The starting design is a 119-residue nanobody that sits against a largely helical surface of NADH dehydrogenase subunit E from Roseobacteraceae. Every verdict on binding comes from scoring a computed model, so neither structures nor outcomes are measured.

Target: MKRLTSMTLGLSLSAATAWANPPLREVSEIDDQIFWGVLAYEISEQCDSINARTMKAVGDLWSLANQARSLGYSRDEIKTYIRSDEEKARMRKRGEAFLASKGVTYDAPETFCTFGHAEIERNSAIGAYLRAK

Starting design: EVQLVESGGGLVQAGGSLRLSCAASGFTVSDSFMGWYRQAPGKQRVVVASINERGFKLYANSVKGRFTISRDNAKNTVYLQMNSLKPEDTAVYYCARIEVIDDNPKKSWGQGTQVTVSS

Predicted starting complex, target first:
Amino acid sequence: MKRLTSMTLGLSLSAATAWANPPLREVSEIDDQIFWGVLAYEISEQCDSINARTMKAVGDLWSLANQARSLGYSRDEIKTYIRSDEEKARMRKRGEAFLASKGVTYDAPETFCTFGHAEIERNSAIGAYLRAK
Amino acid sequence: EVQLVESGGGLVQAGGSLRLSCAASGFTVSDSFMGWYRQAPGKQRVVVASINERGFKLYANSVKGRFTISRDNAKNTVYLQMNSLKPEDTAVYYCARIEVIDDNPKKSWGQGTQVTVSS
């Protein structure tokens, strides 16, 4: 009798968790778009010949936040995703790995300029948030 | 008057494709937040894809890589291309205009179009 009760409880728990929206960090359309803006900001901080399009990045962020509301995400979920220290640390770690994969290093700041200007030239997702001075 | 008219539903074999259309009148789709929702029997109506005024497209995980939302501004029409259809995609599909007024979304709905995917 006790074994059957334990099995039923385990099955119920599994079914309940299948219904939730995934965490926002797992929604690649949102997480990637924010990431491109974060990279653009960092490029502008490390490269004197490039400005970030900050007003475009902020406007795009709010447009995406409103769209996430339509998918059923609460205002509090969106705020936590954007502002939490855990998510900021994750985004920084993602950025370090991405930049390293492109040969961009803080030891050679000119590598940020080379990469940033290339992104502008090819009209990439990152380049859309950049403007040459 | 805002009107949304869905079409393109039907019966299709699993693995097949359908293209849904949503002809809109009374507003401009390119200035609007548009979505495709679906409702399976006995289930809640849920979003499957959306496109906003800046052209950002979002998809439910269950349809990523298989469904594509798009719009044709000259025809004031929103599309949902559905590829690699599965029996679990069987539902009534609704087009919606979403207005965010004071952070509260308000939806205007079409009549829906039935999609049935046989195994």
């Amino acid at each position: 009798m006790k074994r059957l009760t334990s099995m039923t409880l385990g099955l119920s728990l599994s079914a309940a968790t299948a219904w939730a929206n995934p965490p926002l960090r797992e929604v690649s359309e949102i997480d990637d778009q924010i990431f491109w803006g974060v990279l653009a900001y960092e490029i502008s901080e490390q490269c004197d010949s490039i400005n970030a399009r900050t007003m475009k990045a902020v406007g795009d962020l709010w447009s995406l936040a409103n769209q996430a509301r339509s998918l059923g995400y609460s205002r509090d979920e969106i705020k936590t995703y954007i502002r939490s220290d855990e998510e900021k640390a994750r985004m920084r770690k993602r950025g370090e790995a991405f930049l390293a994969s492109k040969g961009v290093t803080y030891d050679a700041p000119e590598t940020f300029c080379t990469f940033g200007h290339a992104e502008i030239e090819r009209n990439s997702a990152i380049g859309a948030y950049l403007r040459a001075k | 008057e805002v009107q949304l008219v869905e079409s393109g539903g039907g019966l299709v074999q699993a693995g097949g494709s359908l293209r849904l259309s949503c002809a809109a009148s009374g507003f401009t789709v390119s200035d609007s937040f548009m979505g495709w929702y679906r409702q399976a029997p006995g289930k809640q109506r849920v979003v499957v894809a959306s496109i906003n005024e800046r052209g950002f497209k979002l998809y439910a995980n269950s349809v990523k890589g298989r469904f594509t939302i798009s719009r044709d501004n000259a025809k004031n029409t929103v599309y949902l291309q559905m590829n690699s259809l599965k029996p679990e995609d069987t539902a009534v599909y609704y087009c919606a205009r979403i207005e965010v007024i004071d952070d509260n979304p308000k939806k205007s709905w079409g009549q829906g179009t039935q999609v049935t995917v046989s195994s």

Residues are numbered sequentially along each chain, not by an antibody scheme. The binder's CDR2 loop supplies most of the contacts. Its S50 and N52 hydrogen-bond to target Q67, its R54 forms a salt bridge with target D60, and its F56 and L58 rest on patches that include target L64 and L71, respectively. F33 in CDR1 lies against target N66, Q67 and S70, while D103 in CDR3 pairs with target R75. From the binder's framework, V47 touches target L71 and K64 pairs with target E29.

Each candidate is made from the best design so far, the incumbent, and compared with it. All changes are in the binder.

## Candidate 1

What happens when L58→Y puts an aromatic ring into CDR2?

Prediction: The candidate scores below the starting design. Leucine fits among target E29, I30, Q67 and L71. The tyrosine variant cannot be placed reliably, so its contacts are unknown, but a rigid ring with a polar tip may be too bulky for this spot.

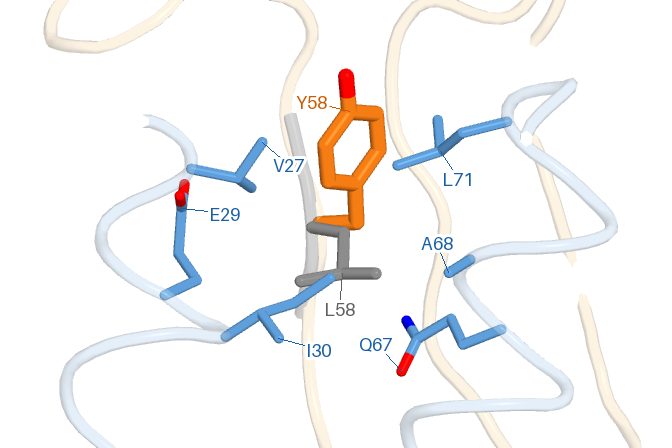
L58→Y overlaid on the earlier pose, with the old side chain gray, the new one orange and target residues, including E29, I30, Q67 and L71, blue. Throughout, dashed lines are the polar contacts of just the one model drawn; the text goes by what most predictions agree on, which may be fewer bonds.

## Candidate 2

How does the design fare with a small, nonpolar side chain from R54→V?

Prediction: It scores below the incumbent. Arginine lies along target G59 and S63, hydrogen-bonds to the G59 backbone and pairs with the negative charge of D60. No trustworthy pose emerges with valine, which presumably lacks both the reach and the charge for this role.

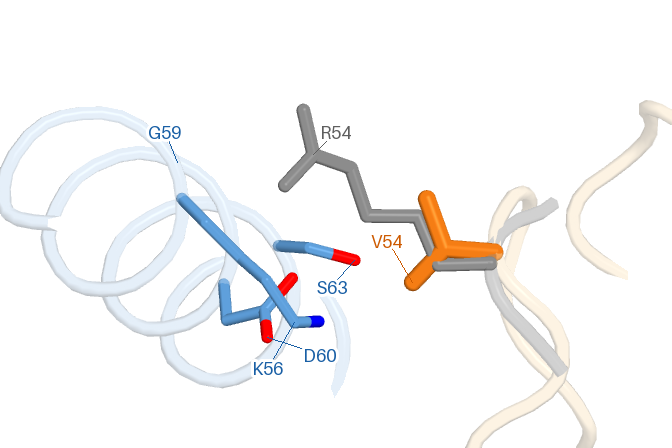
R54→V overlaid on the earlier pose, beside target K56, G59, D60 and S63.

## Candidate 3

What does L58→P do to CDR2's fit?

Prediction: Proline scores below leucine. The model leaves it unclear what replaces leucine's packing around target I30 and L71. Proline is shorter, restricts the backbone and has no amide hydrogen, so it may both underfill the site and distort this stretch of the binder.

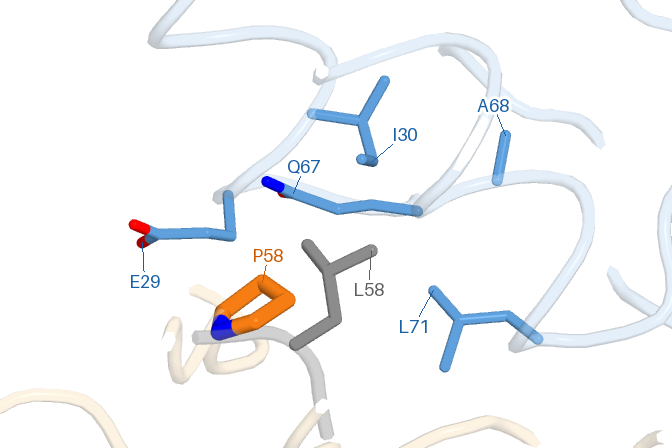
L58→P with target E29, I30, Q67, A68 and L71.

## Candidate 4

Where does R54→N, which brings in a neutral amide, leave the design?

Prediction: This version scores below the incumbent. Its position on the target is uncertain. Asparagine can donate hydrogen bonds, but it cannot reproduce arginine's salt bridge with target D60 and may be too short to reach the backbone of target G59.

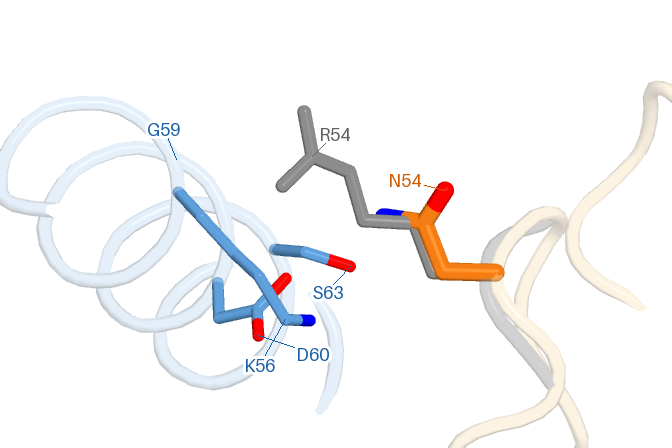
R54→N superimposed on the earlier pose, near target G59, D60 and S63.

## Candidate 5

What comes of exchanging one hydrophobic side chain for another with F56→L?

Prediction: The exchange scores below the incumbent. Phenylalanine spreads across target Q33, D60, S63 and L64, while its backbone hydrogen-bonds to target Q67. The leucine variant has no dependable pose to inspect, but the result suggests that the ring's breadth matters as well as its hydrophobicity.

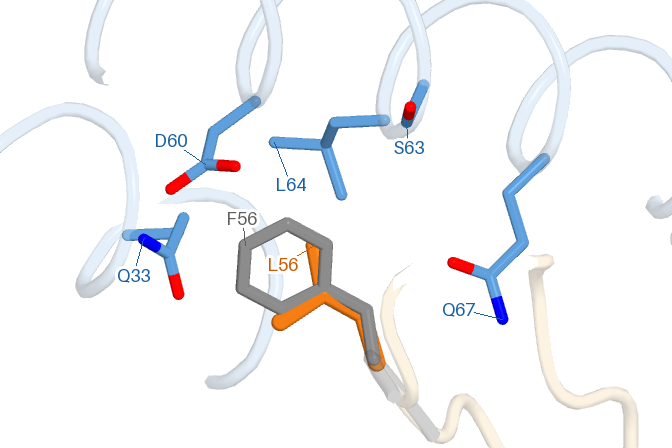
F56→L among target Q33, D60, S63, L64 and Q67.

## Candidate 6

How does an imidazole ring, introduced by R54→H, compare with arginine?

Prediction: Histidine scores below arginine. The modelling does not settle where this variant sits. Histidine is shorter and mostly uncharged at neutral pH, which probably makes it a poorer partner for target D60.

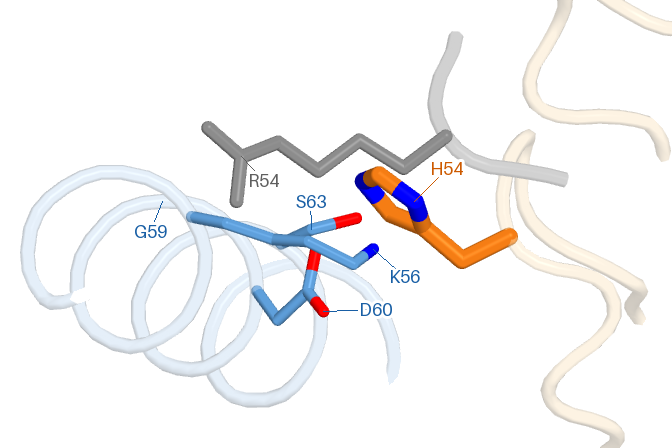
R54→H next to target K56, G59, D60 and S63.

## Candidate 7

What if F56→S makes this CDR2 position small and polar?

Prediction: The candidate scores below the starting design, which remains the incumbent. Serine's contacts cannot be read with confidence, but so small a side chain would likely leave bare much of the surface that phenylalanine covers, including hydrophobic target L64.

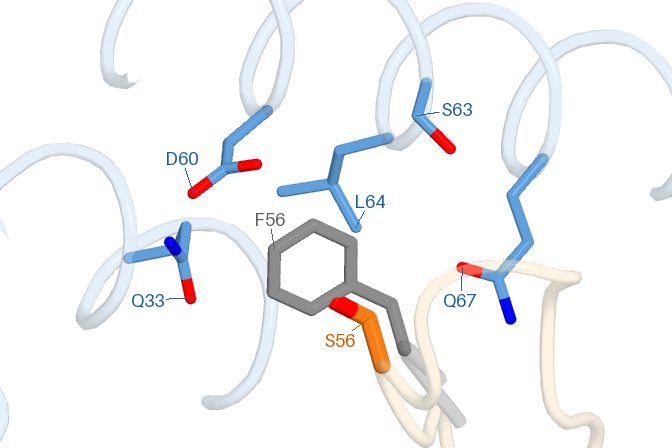
F56→S with target Q33, D60, S63, L64 and Q67.

## Candidate 8

What is the effect of reversing a charge in CDR3 with E99→R?

Prediction: The reversal scores above the starting design and becomes the incumbent. Neither glutamate nor arginine keeps a steady contact with the target, and elsewhere binder R54 loses its hydrogen bond to the backbone of target G59. The contacts therefore do not explain the gain. An indirect effect on loop shape or overall charge is possible.

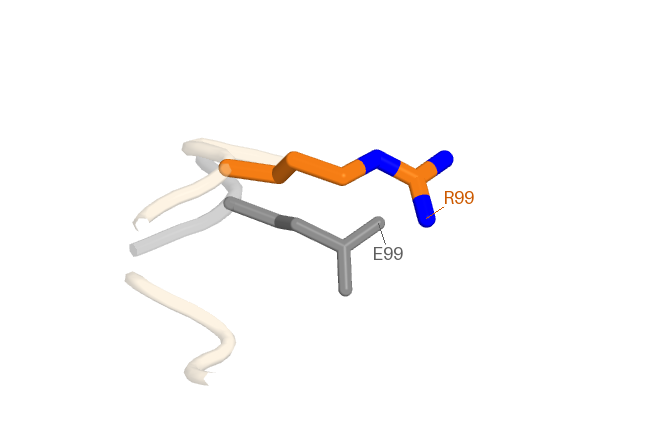
E99→R in the binder, with no target residue near enough to be drawn.

## Candidate 9

Does moving a side-chain branch, as L58→I does, make a difference?

Prediction: Isoleucine scores above leucine, and the new incumbent carries both E99→R and L58→I. The side chain meets the same target residues as before: E29, I30, Q67 and L71. Around it, binder E53 gains a hydrogen bond to target S63, the backbone of binder Y59 gains one to target E29, and binder R54 recovers its bond to the target G59 backbone.

Branching nearer the backbone may seat CDR2 more favorably, while keeping an aliphatic bulk that neither tyrosine nor proline matches.

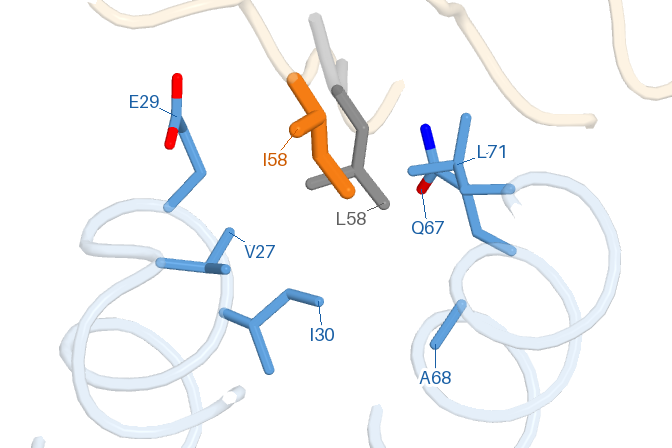
L58→I surrounded by target V27, E29, I30, Q67, A68 and L71.

## Candidate 10

How does CDR3 respond to an added negative charge from N104→E?

Prediction: With glutamate, the design scores below the incumbent. Asparagine only grazes target R69, and glutamate forms no lasting contact despite that nearby positive charge. Binder V100 also loses its packing against target R69 and S70, so the cost may come from a shift in the loop.

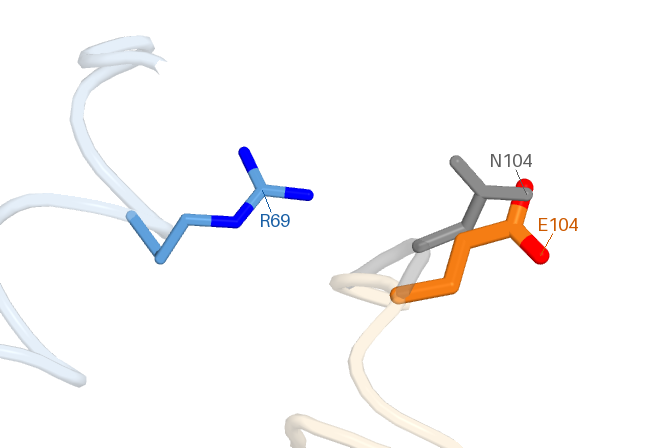
N104→E near target R69, with the earlier binder overlaid on the new pose.

## Candidate 11

What follows when I98→H places a polar ring in CDR3?

Prediction: The candidate scores about level with the incumbent, which keeps I98. Both side chains rest against target S70, although binder P105 loses its own contact with that serine in the variant. The position appears to accommodate either residue.

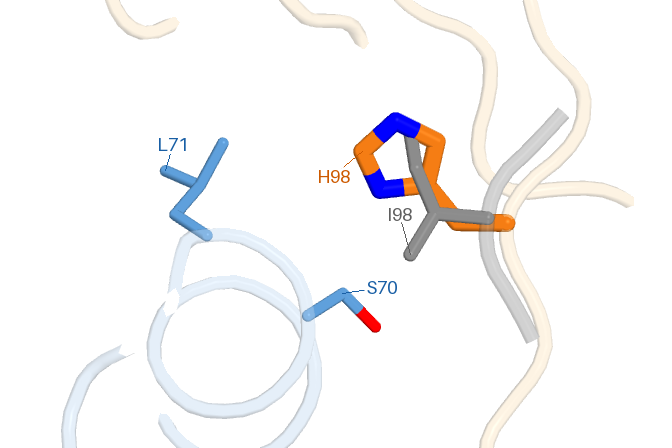
I98→H beside target S70 and L71.

## Candidate 12

How does R54→H fare now that the binder carries R99 and I58?

Prediction: It scores below the incumbent in this setting too. Histidine still lies against target G59 and S63, but a hydrogen bond to D60 replaces the salt bridge, and the bond to the G59 backbone disappears. Binder F33, E53 and I98 lose contacts with target N66, S63 and S70, respectively, while binder V100 gains one with N66. Arginine's charge and length seem to provide an anchor that histidine only partly imitates.

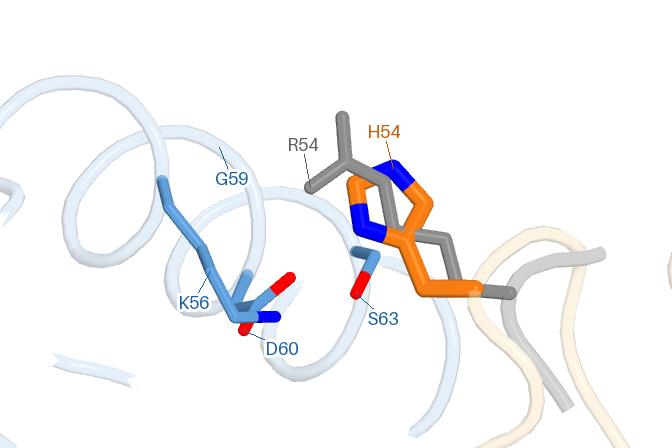
R54→H with target K56, G59, D60 and S63.

## Candidate 13

And what does R54→N do in this same setting?

Prediction: Asparagine scores far below arginine. The variant has no reliable placement on the target. As with valine and histidine, a likely cause is the loss of a long, positive side chain that engages target G59 and D60 together.

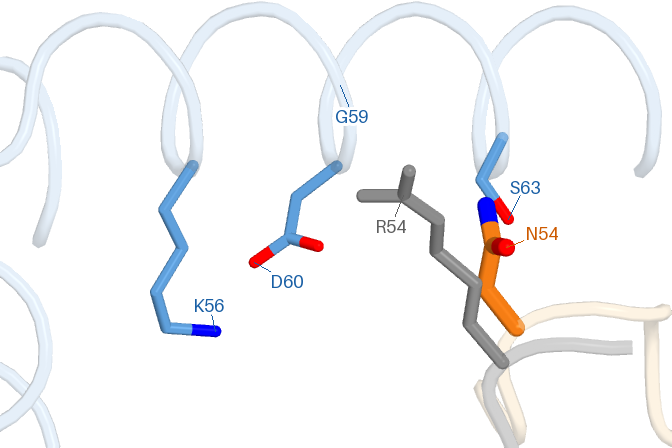
R54→N laid over the earlier pose, alongside target K56, G59, D60 and S63.

## Candidate 14

What does F56→L yield when made in the present incumbent?

Prediction: The result scores below the incumbent. Leucine keeps the backbone hydrogen bond to target Q67 and the packing against L64, but no longer covers Q33, D60 or S63. Binder N52 and E53 each lose a hydrogen bond to target S63, and binder V100 trades contact with target R69 for N66. The flat ring plausibly both covers the helix surface and steadies its polar neighbors.

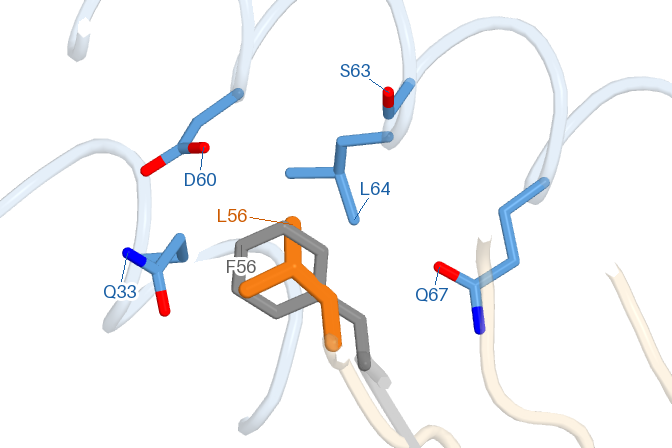
F56→L shown against target Q33, D60, S63, L64 and Q67.

## Candidate 15

What happens when N52→M replaces a CDR2 amide with a flexible, nonpolar chain?

Prediction: The design scores far below the incumbent. Asparagine hydrogen-bonds to both the backbone and side chain of target S63, and it bonds to and packs against target Q67. The methionine variant cannot be positioned with confidence. Its side chain is longer and has no amide, so it probably breaks up this network.

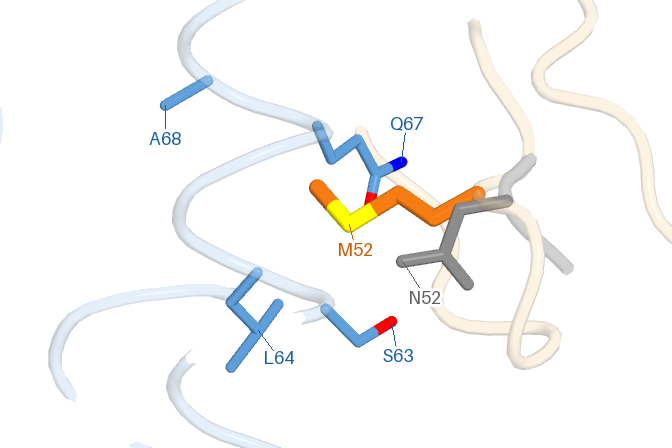
N52→M overlaid on the earlier pose, near target S63, L64, Q67 and A68.

## Candidate 16

How about N52→Q, which keeps the amide and adds one carbon?

Prediction: Glutamine also scores far below asparagine. Again, no pose is firm enough to show the new contacts. Together with the methionine result, this suggests that length is critical, since an amide set farther out may no longer line up with target S63 and Q67.

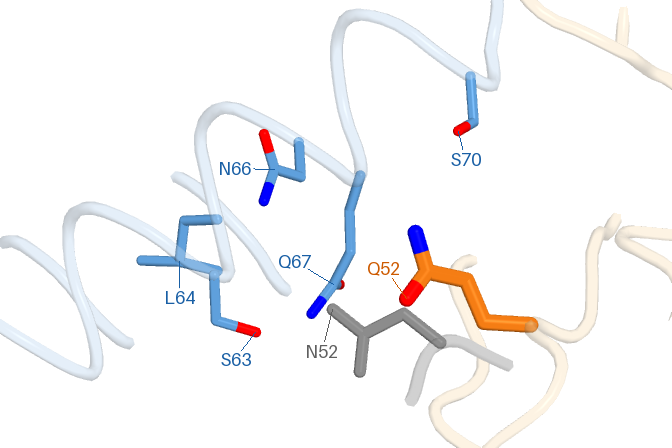
N52→Q with target S63, L64, N66, Q67 and S70.

## Candidate 17

What comes of F33→T, which swaps a CDR1 ring for a small, polar side chain?

Prediction: This candidate scores above the incumbent and takes its place. Phenylalanine touches target N66 and S70 in the preceding design, whereas threonine touches only S70. No new contact accounts for the gain, though a compact side chain with a hydroxyl may suit this polar patch better than a large ring.

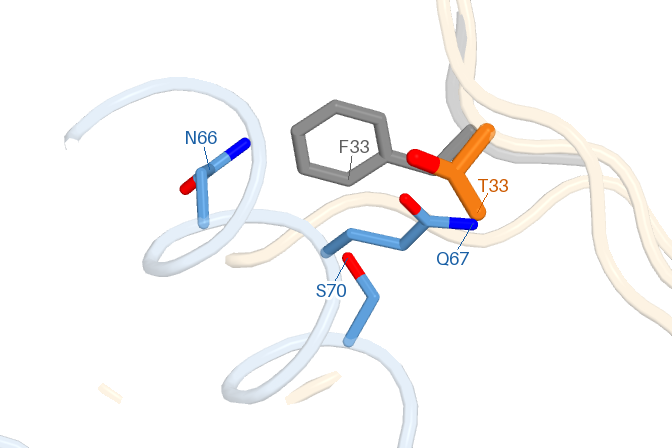
F33→T beside target N66, Q67 and S70.

## The resulting design

The best design overall carries F33→T, L58→I and E99→R. It scores far above the starting design, and its interface is modelled with confidence.

Final design: EVQLVESGGGLVQAGGSLRLSCAASGFTVSDSTMGWYRQAPGKQRVVVASINERGFKIYANSVKGRFTISRDNAKNTVYLQMNSLKPEDTAVYYCARIRVIDDNPKKSWGQGTQVTVSS

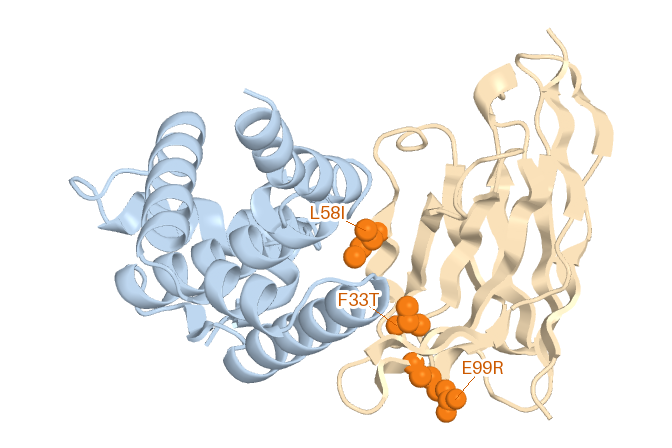
The whole final complex, with the target pale blue, the binder pale orange and the side chains from F33→T, L58→I and E99→R as orange spheres.

What does this target want from a binder?

The predictions favor an interface carried by CDR2, with a particular shape at each key position. Binder position 52 does best with asparagine's short amide, which bonds to target S63 and Q67. Position 54 calls for arginine's reach and positive charge opposite target D60, and position 56 for a broad aromatic ring over target Q33, D60, S63 and L64. Position 58 suits a branched aliphatic side chain against target I30 and L71, with isoleucine ahead of leucine.

Around this core, the model pairs binder K64 with target E29 and binder D103 with target R69 and R75, though no candidate tests those pairs. The predictions prefer threonine to phenylalanine at binder position 33 and arginine to glutamate at 99, and they accept either isoleucine or histidine at 98. They argue against lengthening the side chain at 52, shortening and neutralizing it at 54, removing the ring at 56, placing tyrosine or proline at 58, and putting glutamate at 104.